# Designing an antibody Fv against a HEPN domain-containing protein

The target is a HEPN domain-containing protein from unclassified Euryarchaeota.

Target sequence: MARRKSSLAASEEWFRKARRNLRVANANLDAGFVDVAAFYAQQAAEFALKALQIHRTGQFGRIHDLTRLSRELSAPPRILKLAALVTPAYVAARYPDAGGKITRRLAESMMEAARRIVRWVRRQMV

Starting Fv, numbered sequentially along each chain: VH: EVQLVESGGGLVQPGKSLKLSCEASGFTSSNKGAHWVRQAPGRGLESVAYINSTGNVKKYADAVKGRFTVSRDNAKNLLFLQMNILKSEDTAMYYCARHTDDGEYWGQGTMVTVSS VL: DIQMTQSPSSLPASLGDRVTINCQASQDIGDFVNWYQQKPGKAPKLLIYYDDELADGVPSRFSGSGSGRDSSFTISSLESEDIGSYYCQQDDFGLWTFGPGTKLEIK

Predicted starting complex, target first:
């Protein structure tokens, strides 16, 4: 069944949001705001995965857990690991005293994980 | 290994038509987007057309809109470019390019010369 | 709708030089600028994708960066096999847009 043009446009817009969040993450990492960088890396991964969900199903997703969403999208094991890596950044940003310290090395790893997830999604959408 | 081979180029008079083909080999299950890109002699690269994985989304450069049609046969791993009402400014090497899971591939090109 | 400009259009350089080519989009396109090398008589070859990622098998002397509308491509130490033309390209769904190219010549 062919997808509606409005759902294709929506999926592309969500993917562009993912790209913007990667830029924001990188700018904050460069400025030394490593916890903010990690948060935006998680948001970029989430938005990319939601874009793929819309691309394939035409619907705005009900699944917000990144690992579960990745599994539903048939992501390979390496992408599932990356999704799990970025997930803690959401908790750290929402609850200032929750979670462990976000070091620069951890934020860099989360940023790289988000980049790889965004790249994988883009290749599924072409 | 993935290989792309364009064919169908040649010398043609203005106003006439040509159909280019691009055959992919070494693909196992690639139904991803594809592009036609041209390069006039001594000039830069110019996008001509895009077609998505299913063929239901097609986009064209303004210079060819209404004259060229891109299509695909996914069962045969073929891409096509139907070029109608050819003009001298369409003279170029025409490349096909396709996406895969891990990269993109280009053919070696087929030359189209539009001359009286 | 996106237009790409590229500078310089021609770049004579010596072996071992650090070479930089610049590209600007008509609007902010994020991390989705690719860089291609084309040698005479050959198809283009992808060198850099997503602003700064090396394609497989590409030497580490090639690098890219980007911010907003601006992207750059650098060869840290020019080698003789680097002769050719270089193109930036916007990759934002649908039809690609190429920059006009930079012809790199060794003096």
């Amino acid at each position: 069944m062919a997808r509606r043009k409005s759902s294709l446009a929506a999926s592309e817009e969500w993917f562009r949001k993912a790209r913007r969040n990667l830029r924001v993450a990188n700018a904050n990492l460069d400025a030394g705001f490593v916890d903010v960088a990690a948060f935006y890396a998680q948001q970029a991964a989430e938005f990319a995965l939601k874009a793929l969900q819309i691309h394939r199903t035409g619907q705005f997703g009900r699944i917000h857990d990144l690992t579960r969403l990745s599994r539903e999208l048939s992501a390979p094991p390496r992408i599932l690991k990356l999704a799990a890596l970025v997930t803690p950044a959401y908790v750290a940003a929402r609850y200032p005293d929750a979670g462990g310290k976000i070091t620069r090395r951890l934020a860099e790893s989360m940023m790289e994980a988000a980049r790889r997830i965004v790249r994988w999604v883009r290749r599924q959408m072409v | 290994e993935v290989q792309l081979v364009e064919s169908g180029g040649g010398l043609v008079q203005p106003g006439k038509s040509l159909k280019l083909s691009c055959e992919a080999s070494g693909f196992t299950s690639s139904n991803k987007g594809a592009h036609w890109v041209r390069q006039a002699p001594g000039r830069g690269l110019e996008s001509v057309a895009y077609i998505n994985s299913t063929g239901n989304v097609k986009k064209y450069a303004d210079a060819v809109k209404g004259r060229f049609t891109v299509s695909r046969d996914n069962a045969k791993n073929l891409l096509f470019l139907q070029m109608n009402i050819l003009k001298s400014e369409d003279t170029a090497m025409y490349y096909c390019a396709r996406h895969t899971d891990d990269g993109e591939y280009w053919g070696q090109g087929t030359m189209v010369t539009v001359s009286s | 709708d996106i237009q790409m400009t590229q500078s310089p259009s021609s770049l004579p350089a010596s072996l071992g030089d650090r070479v930089t080519i610049n590209c600007q989009a008509s609007q902010d396109i994020g991390d989705f600028v690719n860089w291609y090398q084309q040698k005479p008589g050959k198809a283009p070859k992808l060198l850099i994708y997503y602003d700064d990622e090396l394609a497989d098998g590409v030497p580490s002397r090639f690098s890219g960066s980007g911010s907003g509308r601006d992207s750059s491509f650098t060869i840290s130490s020019l080698e003789s096999e680097d002769i050719g033309s270089y193109y930036c390209q916007q990759d934002d769904f649908g039809l690609w847009t190429f920059g006009p190219g930079t012809k790199l010549e060794i003096k």

All structures and outcomes here are a structural model's predictions, plausible but untested by experiment.

## The CDR-L3 aspartates

The first step, light-chain D92S, is predicted to bind far worse than the starting design, our initial baseline. Asp92 forms salt bridges with target Arg16 and Arg19. Serine is polar but uncharged, and the model finds no reliable pose for the variant, suggesting that the charge matters.

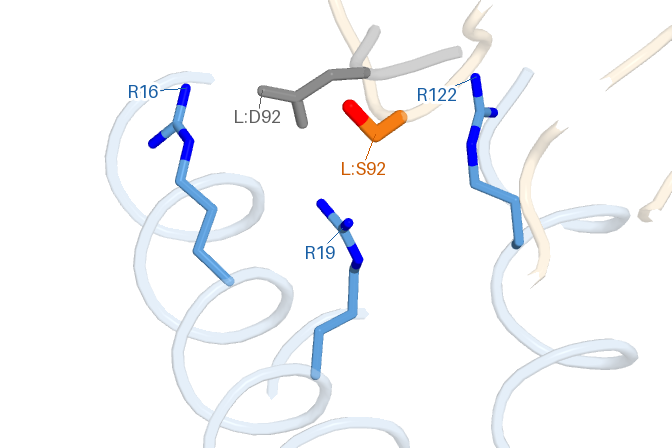
Light-chain D92S beside target Arg16, Arg19 and Arg122, with the old side chain gray, the new one orange and target residues blue. The close-ups each come from a single predicted structure, whose polar contacts are dashed; the text counts only contacts that most of the models share.

Light-chain D92Y, at the same position, ranks far lower too. An aromatic ring can stack against arginine, yet the placement of this Fv is again uncertain. Small and large neutral replacements fare alike, so the lost carboxylate is the likeliest cause. Asp92 stays.

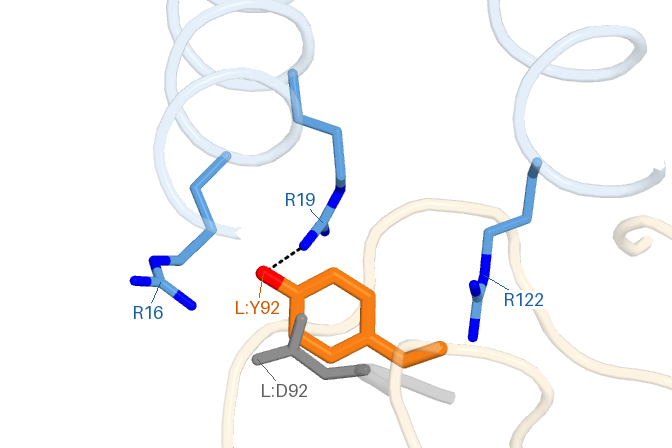
Light-chain D92Y with target Arg16, Arg19 and Arg122.

Next door, light-chain D91W is expected to hurt. Asp91 pairs with target Arg122, whereas tryptophan is neutral and much bulkier. Either difference could be responsible, and no dependable pose emerges to tell them apart. The baseline is unchanged.

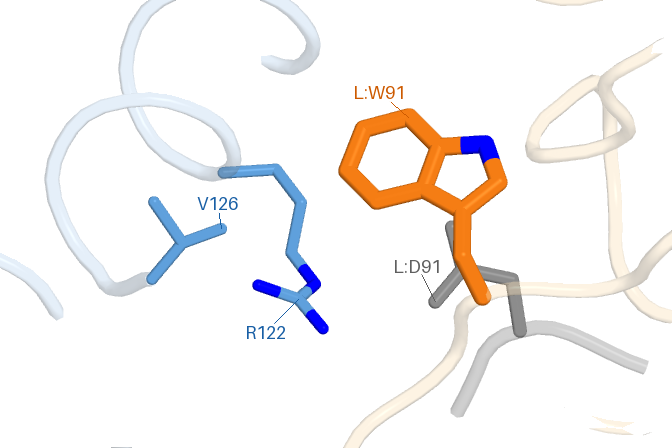
Light-chain D91W with target Arg122 and Val126.

## The heavy-chain loops

With heavy-chain E104T, in CDR-H3, predicted binding is stronger. Glu104 only grazes target Arg123, and Thr104 has no lasting target contact. The gains lie elsewhere: light-chain Asp31 now forms salt bridges with target Arg115 and Arg119 and packs against the latter. The effect is probably indirect, perhaps a small change in how the Fv sits. This design becomes the baseline.

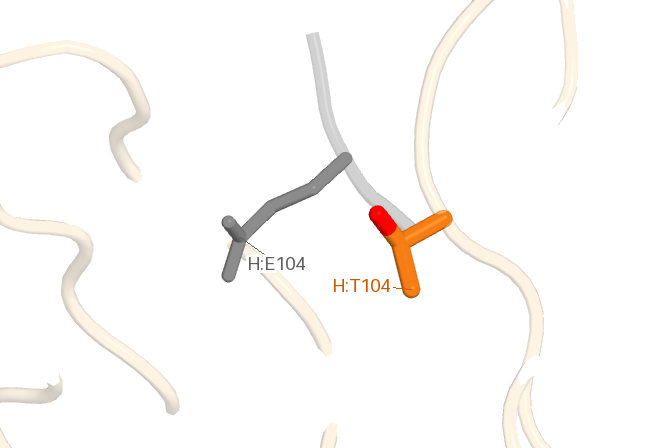
Heavy-chain E104T, with no target residue near enough to draw.

Heavy-chain T54S, in CDR-H2, leaves the ranking about where it was. Thr54 brushes target Arg4, and serine, a methyl group smaller, loses that marginal contact. A backbone hydrogen bond appears between light-chain Ile29 and target Arg19 without evident benefit. Thr54 is retained.

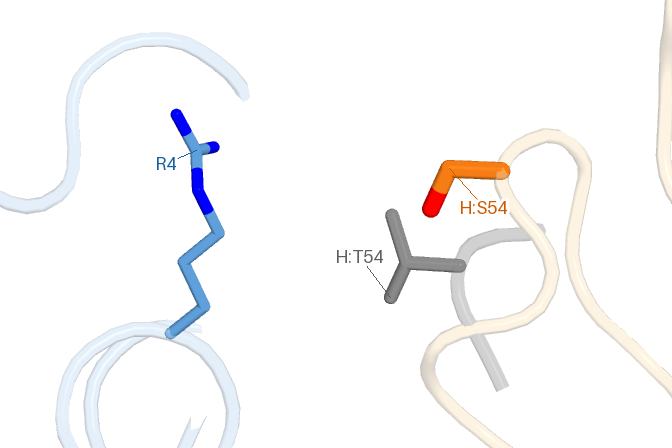
Heavy-chain T54S with target Arg4.

## In and around CDR-L2 and CDR-L1

Light-chain Y50R makes the Fv far less likely to bind, by the model. Tyr50, in CDR-L2, packs against target Arg119, Arg122 and Arg123 and makes a backbone hydrogen bond with Arg119. The variant has no trustworthy pose. Its new positive charge is presumably repelled by the arginines that the neutral ring could lie against, and the baseline keeps Tyr50.

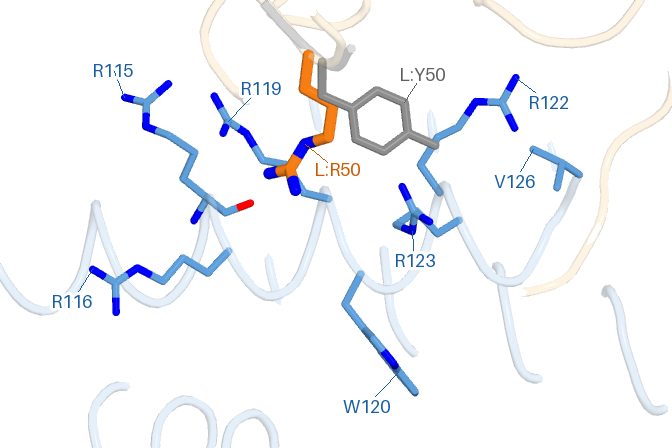
Light-chain Y50R laid onto the earlier pose, among target residues including Arg119, Arg122 and Arg123.

The adjacent framework mutation, light-chain Y49F, is predicted to bind about as well as the baseline. Both rings pack against target Arg123, so the hydroxyl appears dispensable. Light-chain Glu53 gains a salt bridge with that arginine, but the mutation offers no clear advantage and is not carried forward.

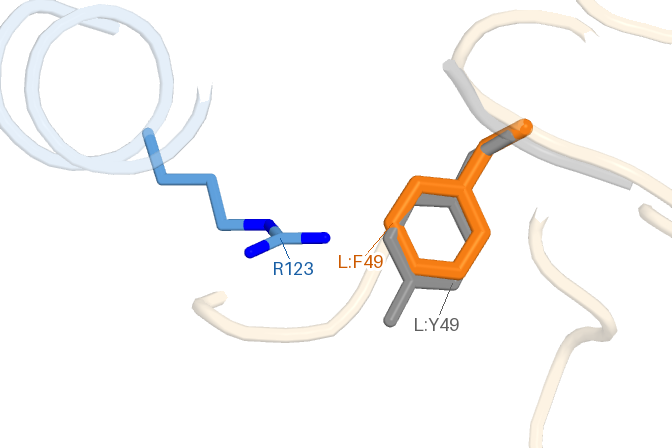
Light-chain Y49F with target Arg123.

In CDR-L1, light-chain I29T is expected to help. Ile29 skims target Arg19, and Thr29 just reaches target Arg16, but the larger changes are around them. Light-chain Asp31 leaves target Arg115 and Arg119 for a salt bridge with Arg16. Target Arg19 gains a backbone hydrogen bond with light-chain Gly30 and a salt bridge with light-chain Asp51. Threonine seems to let the loop settle differently, and Thr29 joins the baseline.

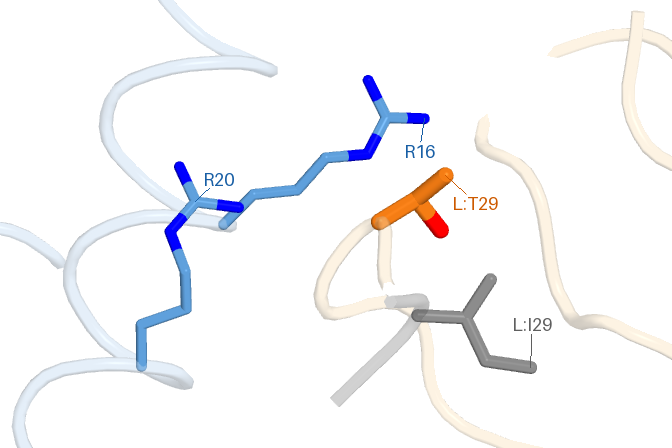
Light-chain I29T with target Arg16 and Arg20, the old binder laid onto the new pose.

Light-chain T29V then ranks lower than this baseline. Valine, like isoleucine, barely reaches target Arg19, and the surrounding contacts revert. Light-chain Gly30 and Asp51 lose their bonds to Arg19, while Asp31 returns from target Arg16 to Arg115 and Arg119. Valine has nearly threonine's shape, with a methyl in place of the hydroxyl, so polarity probably matters more than size here. Thr29 stays.

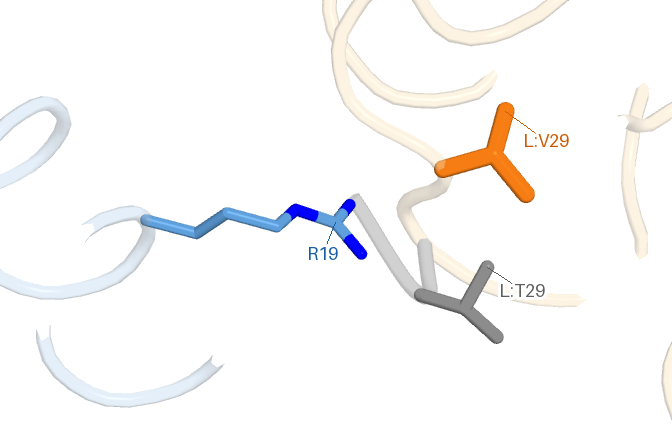
Light-chain T29V with target Arg19, the old binder laid onto the new pose.

## CDR-L3 and the other loops

Predicted binding is far weaker with light-chain F93R. Phe93, in CDR-L3, packs against target Glu12, Phe15, Arg16, Arg122 and Met125. Arginine might in principle pair with Glu12, but the variant cannot be placed with confidence. A flexible, charged side chain is probably a poor substitute for the ring in this partly hydrophobic site.

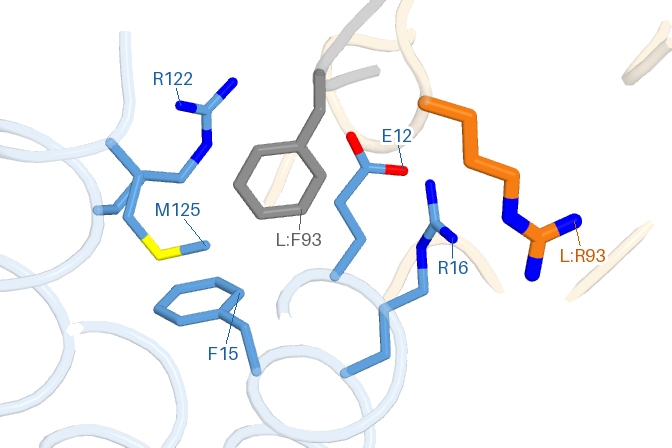
Light-chain F93R laid onto the earlier pose, with target Glu12, Phe15, Arg16, Arg122 and Met125.

Light-chain F93Y also ranks far below the baseline. It keeps the ring and adds only a hydroxyl, yet it too lacks a reliable pose. The site may have no room for that group, or no partner to repay the cost of burying it. Phe93 remains.

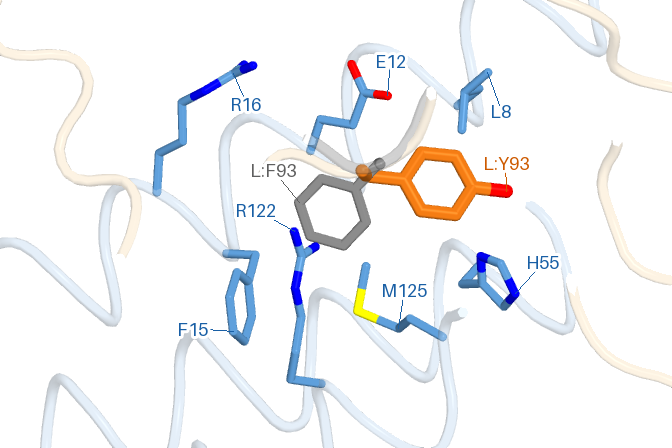
Light-chain F93Y with nearby target residues, including Glu12, Phe15, Arg16, Arg122 and Met125.

Together, heavy-chain D102R / light-chain D91E are predicted to bind better. In CDR-H3, heavy-chain Asp102 only brushes target Arg123, and Arg102 makes no steady contact. Light-chain Glu91 keeps the salt bridge with target Arg122, though not the backbone hydrogen bond that Asp91 makes with it. Unlike tryptophan, glutamate preserves the charge at this position.

Elsewhere, heavy-chain Lys59 gains a salt bridge with target Glu12, and light-chain Asp31 switches from target Arg16 to Arg122. Neither mutation is tried alone, so the credit cannot be divided. Both enter the baseline.

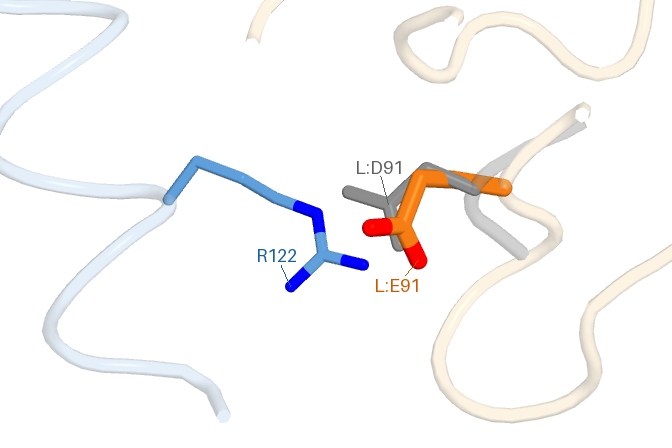
Light-chain D91E with target Arg122.

The CDR-L2 pair, light-chain D51S/D52G, is expected to hurt greatly. Asp51 forms a salt bridge with target Arg19, and Asp52 with target Arg115 and Arg119, while neither replacement holds a target contact. The pose shifts: light-chain Gly30 and Asp31 lose their backbone hydrogen bonds to Arg19, and Asp31 trades target Arg122 for Arg115. New packing on target Arg23 and Val118 apparently fails to compensate. The lost charges are the probable cause, although their separate shares are unknown. Both aspartates stay.

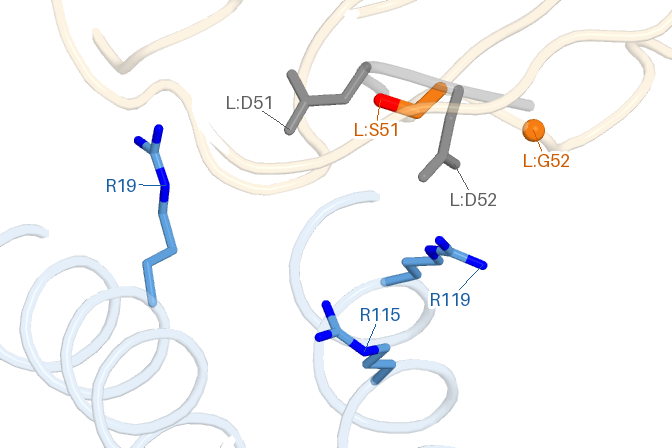
Light-chain D51S/D52G with target Arg19, Arg115 and Arg119.

With light-chain F93D, the model again finds binding far less likely. Aspartate could complement target Arg16 and Arg122, but it gives up the ring's packing against them and Phe15, and brings a like charge near target Glu12. No convincing pose results. Taken with the arginine and tyrosine variants, this suggests a site that needs a nonpolar ring, and Phe93 is kept.

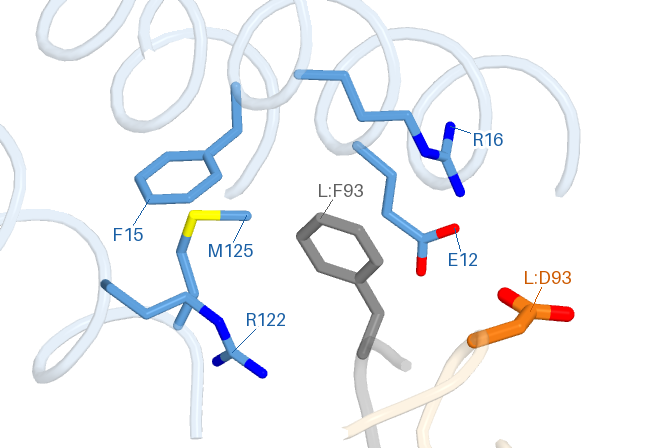
Light-chain F93D laid onto the earlier pose, with target Glu12, Phe15, Arg16, Arg122 and Met125.

Light-chain D52W ranks far lower than the baseline. Tryptophan packs against target Asn26 and Arg115, replacing the salt bridges of Asp52 with Arg115 and Arg119. The Fv moves, and light-chain Asp31 and Asp51 find new bonds around target Arg19 and Arg23. However, heavy-chain Val57 leaves target Leu8, heavy-chain Lys59 leaves target Glu12, and light-chain Asp28 loses its salt bridge with Arg23. The pose shifts in both variants lacking Asp52, so its charge likely helps hold the Fv in register. The mutation is dropped.

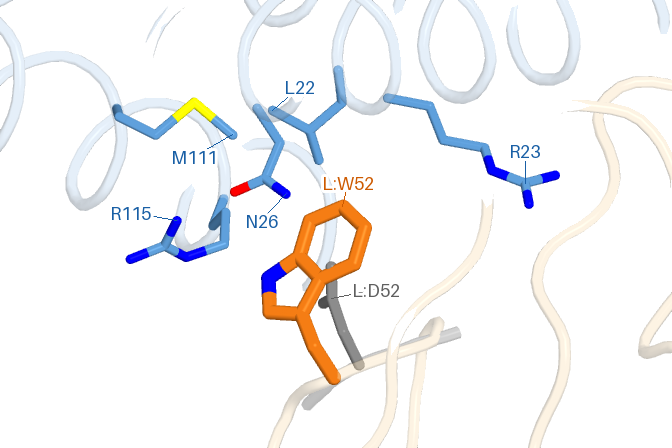
Light-chain D52W with target residues including Arg23, Asn26 and Arg115, the old binder laid onto the new pose.

## The interface as a whole

The best design carries heavy-chain D102R/E104T and light-chain I29T/D91E. It ranks far higher than the starting Fv, and its interface is modelled with confidence.

Final sequence: VH: EVQLVESGGGLVQPGKSLKLSCEASGFTSSNKGAHWVRQAPGRGLESVAYINSTGNVKKYADAVKGRFTVSRDNAKNLLFLQMNILKSEDTAMYYCARHTDRGTYWGQGTMVTVSS VL: DIQMTQSPSSLPASLGDRVTINCQASQDTGDFVNWYQQKPGKAPKLLIYYDDELADGVPSRFSGSGSGRDSSFTISSLESEDIGSYYCQQEDFGLWTFGPGTKLEIK

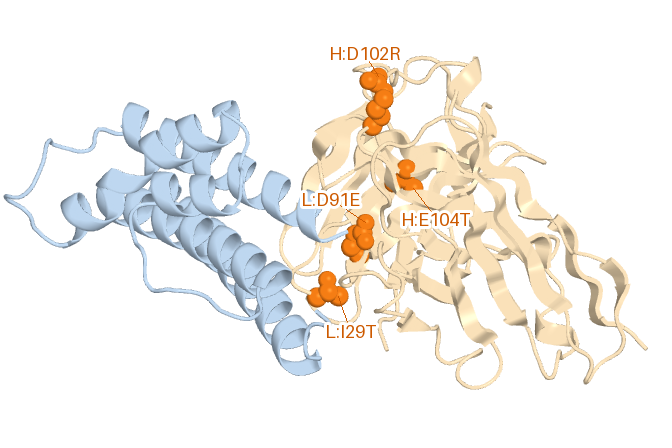
The final complex, with the target pale blue, the binder pale orange and the side chains that differ from the start as orange spheres.

The target presents an arginine-rich helical surface, and the predictions favor meeting it with light-chain carboxylates. Asp51 pairs with target Arg19, Asp52 with Arg115 and Arg119, and Asp31 and Glu91 with Arg122. Light-chain Asp28 and Glu53 add bridges to target Arg23 and Arg119. Light-chain Asp92 is also favored, although its early salt bridges are not among the final design's main contacts.

Between these charges, the model prefers aromatic rings. Light-chain Phe93 and Phe32 pack on target Phe15 and nearby arginines, and light-chain Tyr50 lies against target Arg119, Arg122 and Arg123. Light-chain position 29 does best with small, polar threonine, which ends up in a backbone hydrogen bond with target Arg16. The heavy chain covers the edges, with Val57 on target Leu8, Lys59 at Glu12, and Lys32 and His99 on Val126. Its positions 102 and 104 do not appear to need their acids.

The predictions disfavor neutral replacements for the acids tested in CDR-L2 and CDR-L3, a positive charge at light-chain position 50, and a charge or even an added hydroxyl at light-chain position 93.